# Side-chain edits in a minibinder against a Rhodobacterales thioesterase

The target is a thioesterase from Rhodobacterales.

Target sequence: MADPFAAAVGAVFRHHGIDAVVDPDGAARPVRLLPLRPDAVVDMGRLNVQSETAVFEIRAADAASVTRGTIIAIGAERRRVQATPRAEDPRRLKRHLDTVPA

Starting binder sequence: SERELRRFYRKMKGSGEKESYLLVRKQLAKAGITDKKVVKKLHKQFRNQPEDEVVSFLLVLFPN

The predicted pose of the binder on its target:
């Protein structure tokens, strides 16, 4: 195992993530996302789909082709990435995706 | 919570090697991390790093 921190982050996405598709009308890459929501939405046990903006996390390796304007499909919902994915964790193993309804 | 993760760290550091490993294994299993090689390496890293470094990483695994 070359990097146990990266392996741990990967396991969290596999265990707790939700299925999504990057560029559903193009390459249609399947990825795992983690919703990053206000505490009130997390307490309700669902994504804050009533919000214009929703933040998701994606593994750094899965973010390479993601840019502003990229479409992400989550079930029947489509979201548009509003900014270059941001690394907020110290080891830069994941990225934040700021999205709005597409 | 961060408070719970700091309590976990302090218990891990205050325990002998085997008890420490079992505590870390149990904690990591909550995040779905069960690969023994990964758990063993993370245990070694956690015991060799200060509280703020370990808690900072655990907050990445257990976002609240």

All structures and changes in binding described here are computed predictions, unconfirmed by measurement.

## Variant 1: Leu42→Ile

The starting binder is the first incumbent, or best design so far. What happens when its Leu42, in helix 3, becomes isoleucine?

Prediction: The variant ranks far worse. Leu42 rests against target Pro4 and Phe5, whereas the isoleucine variant cannot be placed reliably on the target. Branching next to the backbone may suit this helical site poorly.

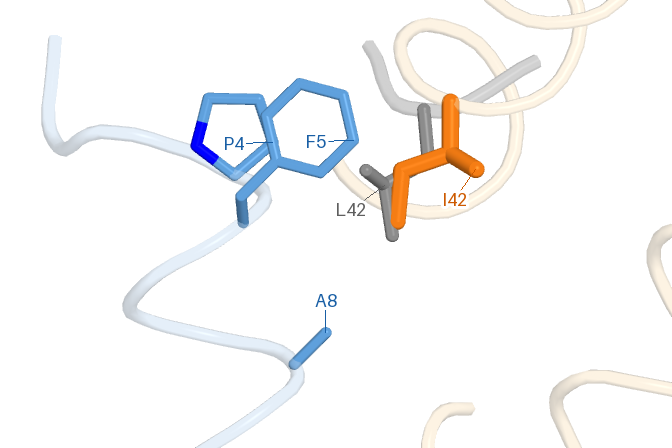
Leu42→Ile, with the old side chain in gray, the new one in orange and target Pro4, Phe5 and Ala8 in blue. Here and below, any dashes link polar atoms that lie close in one sampled model; the text counts only contacts that most of the models share.

## Variant 2: Leu61→Tyr

How does tyrosine compare with leucine at position 61, in the binder's helix 4?

Prediction: It is expected to enhance affinity greatly. Leucine touches target Ala8, Val9 and Val12. Tyrosine keeps Val9 and reaches target Asp89, Arg91, Leu93 and Lys94, hydrogen bonding to Asp89 and the Arg91 backbone. Its ring probably supplies packing while its hydroxyl anchors it to this loop, though neighboring contacts also shift. The variant becomes the incumbent.

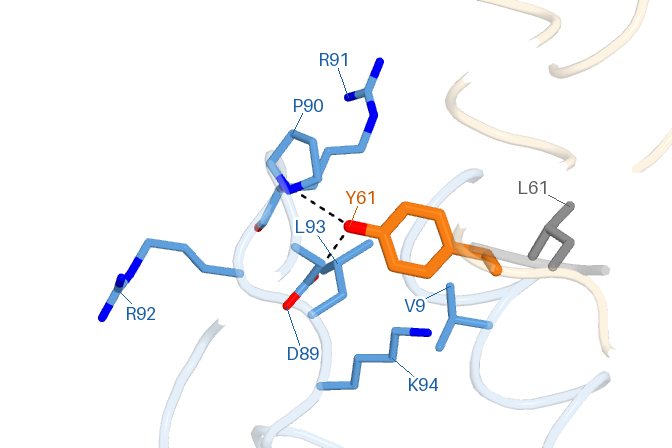
Leu61→Tyr beside target Val9 and the stretch from Asp89 to Lys94.

## Variant 3: Lys41→Ala

What follows from shortening binder Lys41, in helix 3, to alanine?

Prediction: Binding is predicted to strengthen. Lysine contacts target Met1 and Pro4 and hydrogen bonds to the Met1 backbone; alanine retains only Pro4. A small, helix-favoring residue may be worth more than a hydrogen bond that ties down a flexible side chain. Ala41 joins Tyr61 in the incumbent.

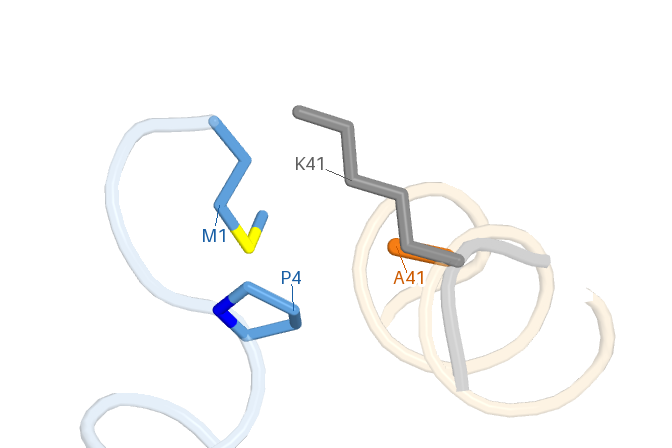
Lys41→Ala with target Met1 and Pro4.

## Variant 4: Val38→Glu

How does the binder fare with glutamate replacing Val38 in helix 3?

Prediction: It ranks worse. Valine sits against target Met1, Ala7 and Ala8, while glutamate finds no lasting partner, plausibly because a charge suits this nonpolar patch poorly. New contacts elsewhere, including a salt bridge from binder Glu53 to target Arg91, do not make up the difference.

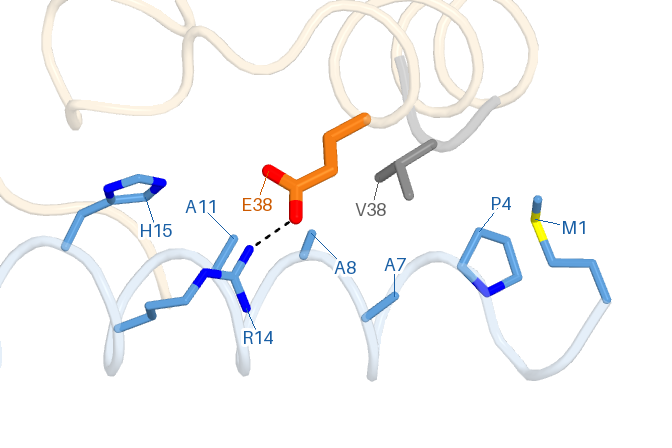
Val38→Glu near target Met1, Pro4, Ala7 and Ala8.

## Variant 5: Lys37→Trp

What does tryptophan do in place of binder Lys37, also in helix 3?

Prediction: It is expected to reduce affinity sharply. Lysine only grazes target Met1, and the variant has no dependable modelled complex. So faint an original contact does not explain the loss.

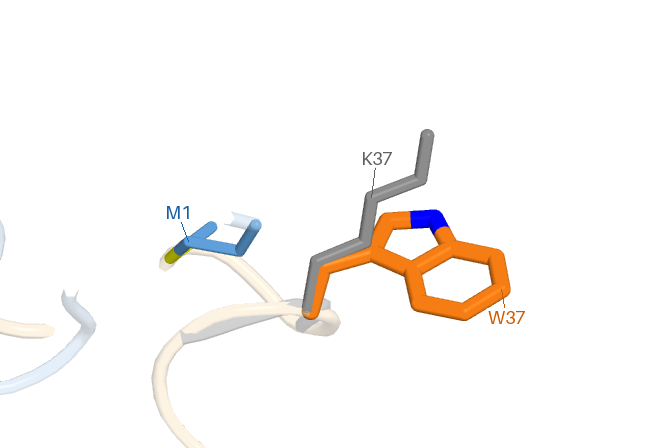
Lys37→Trp superimposed on the incumbent's pose, near target Met1.

## Variant 6: Leu42→Trp

What is the effect of tryptophan at binder position 42?

Prediction: The design ranks far below the incumbent. Leucine's packing against target Pro4 and Phe5 gives way to an uncertain binding arrangement. Together with the isoleucine result, this suggests a site that is selective about shape.

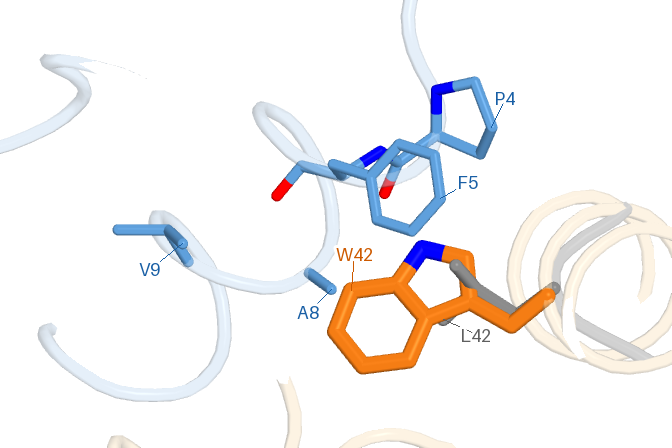
Leu42→Trp overlaid on the incumbent's pose, with target Pro4, Phe5, Ala8 and Val9.

## Variant 7: Tyr61→Leu

With Ala41 in place, what happens if binder Tyr61 returns to leucine?

Prediction: The reversal is predicted to weaken binding. Leucine settles back on target Ala8, Val9 and Val12, giving up the hydrogen bonds to Asp89 and Arg91. This supports the idea that reaching the target loop matters, and Tyr61 stays.

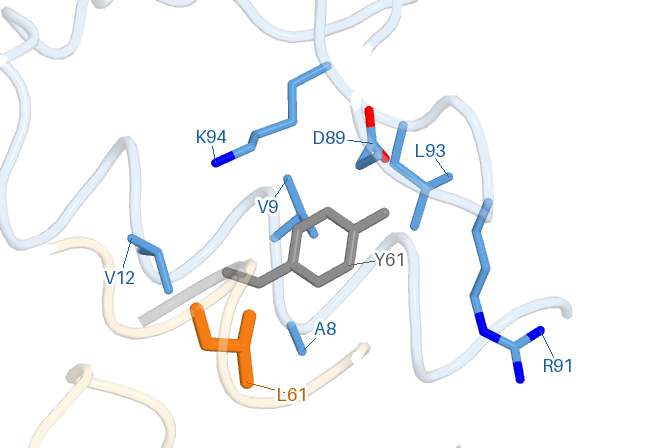
Tyr61→Leu among target Ala8, Val9, Val12, Asp89 and Arg91.

## Variant 8: Pro63→Ile

Pro63 lies in the binder's C-terminal loop. How does isoleucine compare there?

Prediction: Isoleucine ranks worse. Proline lies against target Val12, but its replacement merely brushes target His16. Proline's ring restricts the backbone and may hold the tail where it can pack.

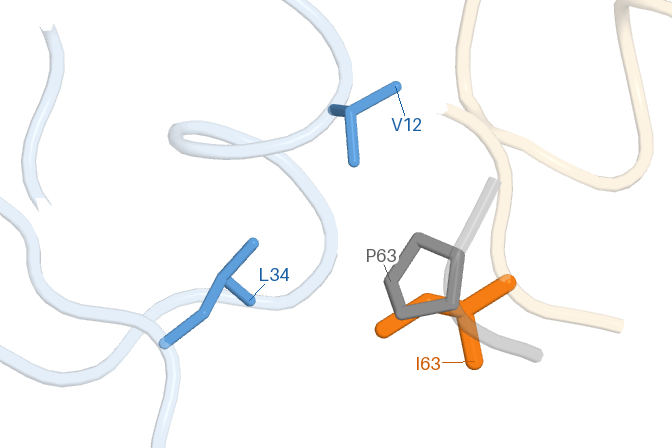
Pro63→Ile with target Val12 and Leu34.

## Variant 9: Pro63→Arg

What if binder Pro63 becomes a positively charged arginine?

Prediction: Affinity is expected to fall. Arginine trades the contact with target Val12 for a salt bridge to target Glu57. Pairing charges costs hydration and side-chain freedom, so the bridge may not repay the loss of proline's packing and rigidity.

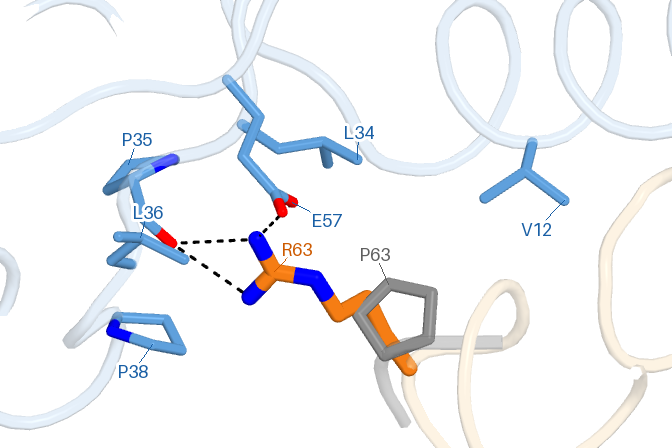
Pro63→Arg near target Val12, Leu34 and Glu57.

## Variant 10: Ala31→Leu

How does enlarging Ala31 to leucine, in the binder's helix 2, affect the design?

Prediction: The edit is predicted to weaken binding. Ala31 makes a backbone hydrogen bond to target His16, whereas leucine only skims target Val12, His15 and His16. Binder Val38 also loses target Ala8, suggesting that the added bulk nudges the surfaces apart.

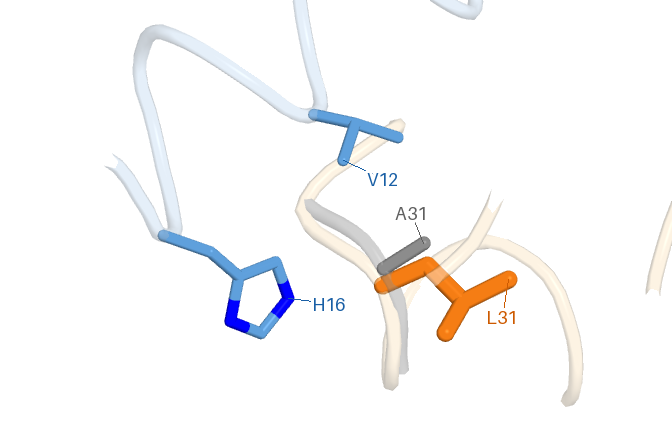
Ala31→Leu beside target Val12 and His16.

## Variant 11: Leu42→Ile

How does isoleucine at position 42 fare in a binder that now carries Ala41 and Tyr61?

Prediction: It ranks worse than the incumbent. This time isoleucine is modelled against target Pro4 and Phe5, just as leucine is, so the contacts alone do not explain the drop. Its lower helix propensity or different shape may be responsible.

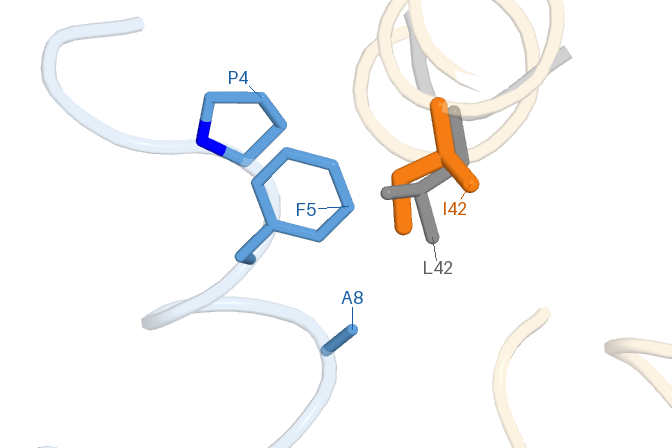
Leu42→Ile with target Pro4, Phe5 and Ala8.

## Variant 12: Tyr61→Trp

What comes of exchanging binder Tyr61 for another aromatic residue, tryptophan?

Prediction: Much weaker binding is expected, and no trustworthy bound arrangement emerges. Tryptophan is bulkier and lacks the hydroxyl, so it probably cannot reproduce tyrosine's hydrogen bonds to target Asp89 and Arg91.

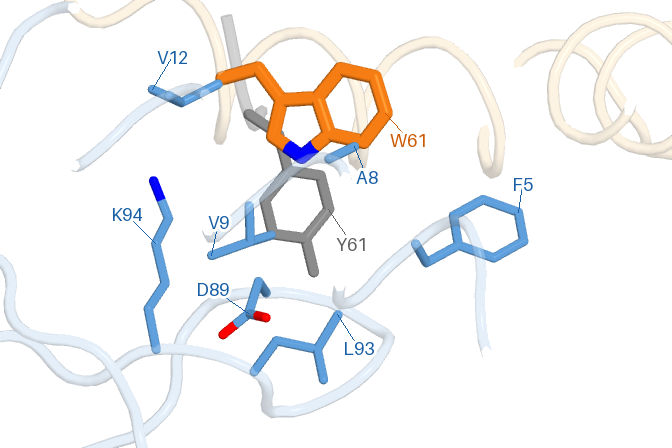
Tyr61→Trp among target Val9, Asp89, Leu93 and Lys94.

## Variant 13: Tyr61→Arg

How does arginine perform at binder position 61, near target Asp89?

Prediction: It ranks far worse, and the binder's placement becomes uncertain. Although arginine could in principle pair with aspartate, its flexible chain seems a poor substitute for a ring that both fits against target Val9 and Leu93 and positions a hydroxyl.

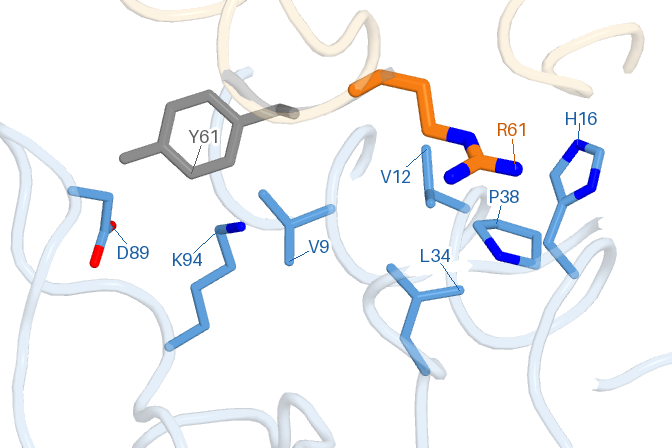
Tyr61→Arg with target Val9, Val12, Asp89 and Lys94.

## Variant 14: Gln45→Ile

What happens when polar Gln45, in the binder's helix 3, becomes isoleucine?

Prediction: Computed affinity drops steeply. Glutamine touches only target Phe5, and isoleucine adds Pro4 and Ala8. However, binder Val38 loses target Ala7, and binder Phe57 loses target Arg91. The β-branched side chain may gain local packing while disturbing how the helix sits.

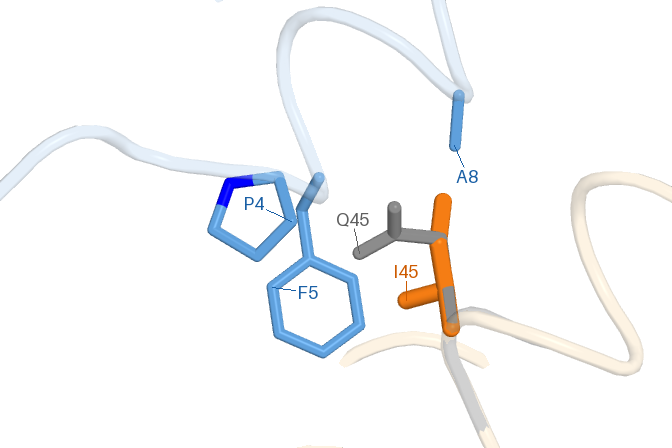
Gln45→Ile near target Pro4, Phe5 and Ala8, with the old binder overlaid on the new pose.

## Variant 15: Leu42→Phe

How does phenylalanine compare with the binder's Leu42?

Prediction: It is predicted to weaken binding substantially. The ring keeps target Phe5 but exchanges Pro4 for Ala8. Binder Val38 parts from target Ala7 and Ala8, and binder Phe57 from target Arg91, as though the ring displaces its neighbors.

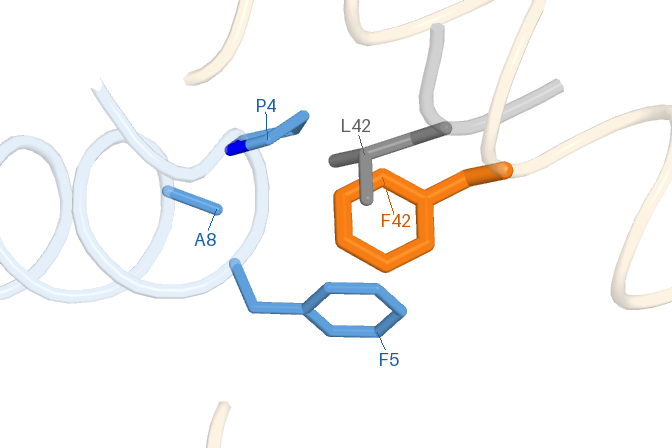
Leu42→Phe beside target Pro4, Phe5 and Ala8.

## Variant 16: Ala41→Phe

What does phenylalanine do in place of binder Ala41?

Prediction: The variant ranks far worse. The ring reaches target Phe5 as well as Pro4, but binder Val38 loses target Met1 and Ala7, and binder Leu42 loses target Pro4. Since alanine also outranks lysine, small size appears to help here.

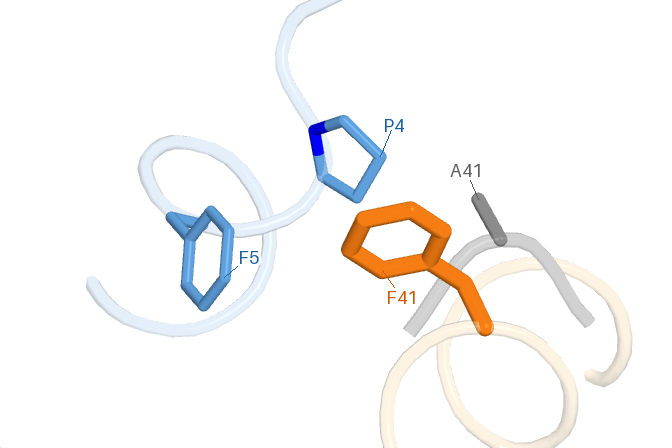
Ala41→Phe with target Pro4 and Phe5.

## Variant 17: Lys30→Glu

What follows from reversing the charge of binder Lys30, in helix 2?

Prediction: Expected affinity is essentially unchanged. Lys30 hydrogen bonds through its backbone to target His16, while glutamate makes only glancing contact with that residue. Side-chain charge seems to matter little here, and the incumbent keeps lysine.

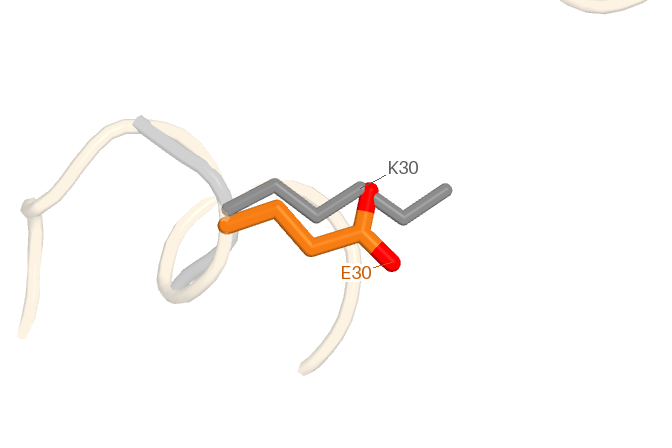
Lys30→Glu, with no target residue close enough to be drawn.

## Variant 18: Gln45→Trp

How does the binder fare with tryptophan replacing Gln45?

Prediction: The edit is predicted to strengthen binding. Both residues contact target Phe5, but the broad indole ring plausibly makes a better partner for that aromatic side chain. Given the isoleucine result, hydrophobicity alone seems insufficient. Binder Lys37 gains target Met1, while binder Val38, Leu42 and Phe57 lose target Ala7, Pro4 and Arg91, respectively. Similar losses accompany poorer variants, so they cannot by themselves decide the outcome. Trp45 is carried forward.

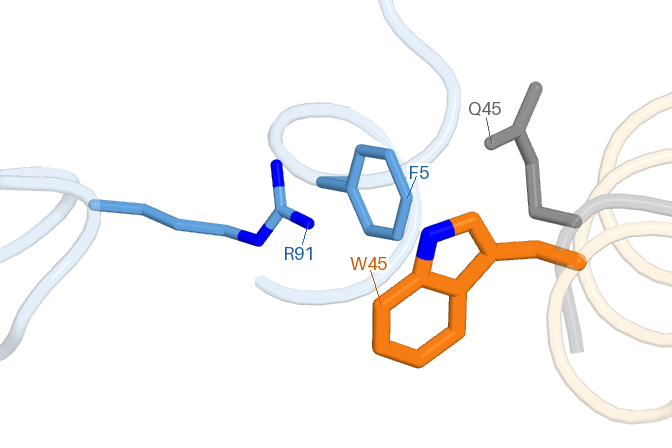
Gln45→Trp with target Phe5 and Arg91.

## Variant 19: Phe57→Tyr

What is the effect of adding a hydroxyl to binder Phe57, in helix 4?

Prediction: The variant ranks about level with the incumbent. Tyrosine keeps target Phe5, adds Pro90 and Arg91, and hydrogen bonds to Arg91. Meanwhile, binder Tyr61 shifts its packing from target Arg91 to Pro90, and binder Phe62 gains target Ala8. The new bond may only repay the cost of removing water from the hydroxyl. Phe57 stays.

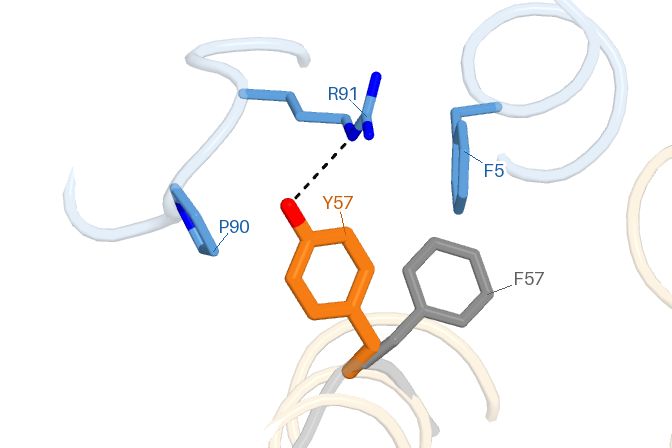
Phe57→Tyr beside target Phe5, Pro90 and Arg91.

## What this target wants from a binder

The best design overall carries Lys41→Ala/Gln45→Trp/Leu61→Tyr. It ranks far better than the start, and its interface is modelled with confidence.

Final binder sequence: SERELRRFYRKMKGSGEKESYLLVRKQLAKAGITDKKVVKALHKWFRNQPEDEVVSFLLVYFPN

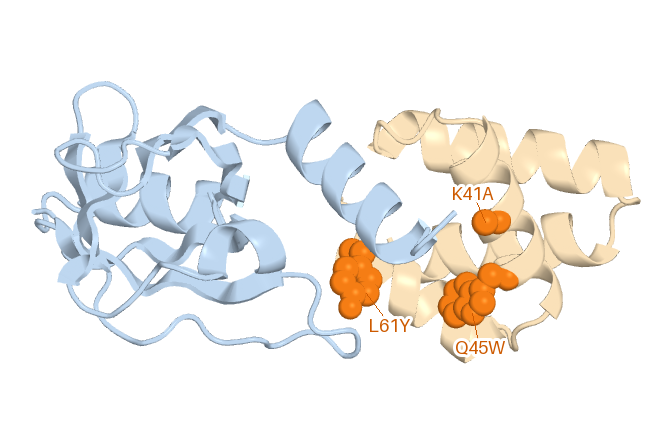
The final complex, with the target in pale blue, the binder in pale orange and the side chains of Lys41→Ala/Gln45→Trp/Leu61→Tyr as orange spheres.

The predictions favor a binder that covers the nonpolar face of the target's N-terminal helix and also reaches the loop around Asp89. Tyrosine at binder position 61 links the two through packing and hydrogen bonds, outranking leucine, tryptophan and arginine. Beside it, binder Val60 contacts target Asp89 and Pro90 and makes a backbone hydrogen bond to Lys94.

Along the binder's helix 3, the preferred pattern is nonpolar Val38 against target Met1 and Ala8, small Ala41 against target Pro4, and Leu42 and aromatic Trp45 against target Phe5. Binder position 57 also meets Phe5 and accepts phenylalanine or tyrosine. Binder Ile33 and Pro63 cover target Val12, while position 30 tolerates either lysine or glutamate.

In the binder, the predictions disfavor bulk at 31 and 41, tryptophan at 37, glutamate at 38, isoleucine at 42 or 45, large aromatic rings at 42, and isoleucine or arginine in place of Pro63. They reward a side chain whose shape suits its site more consistently than one that simply touches more of the target.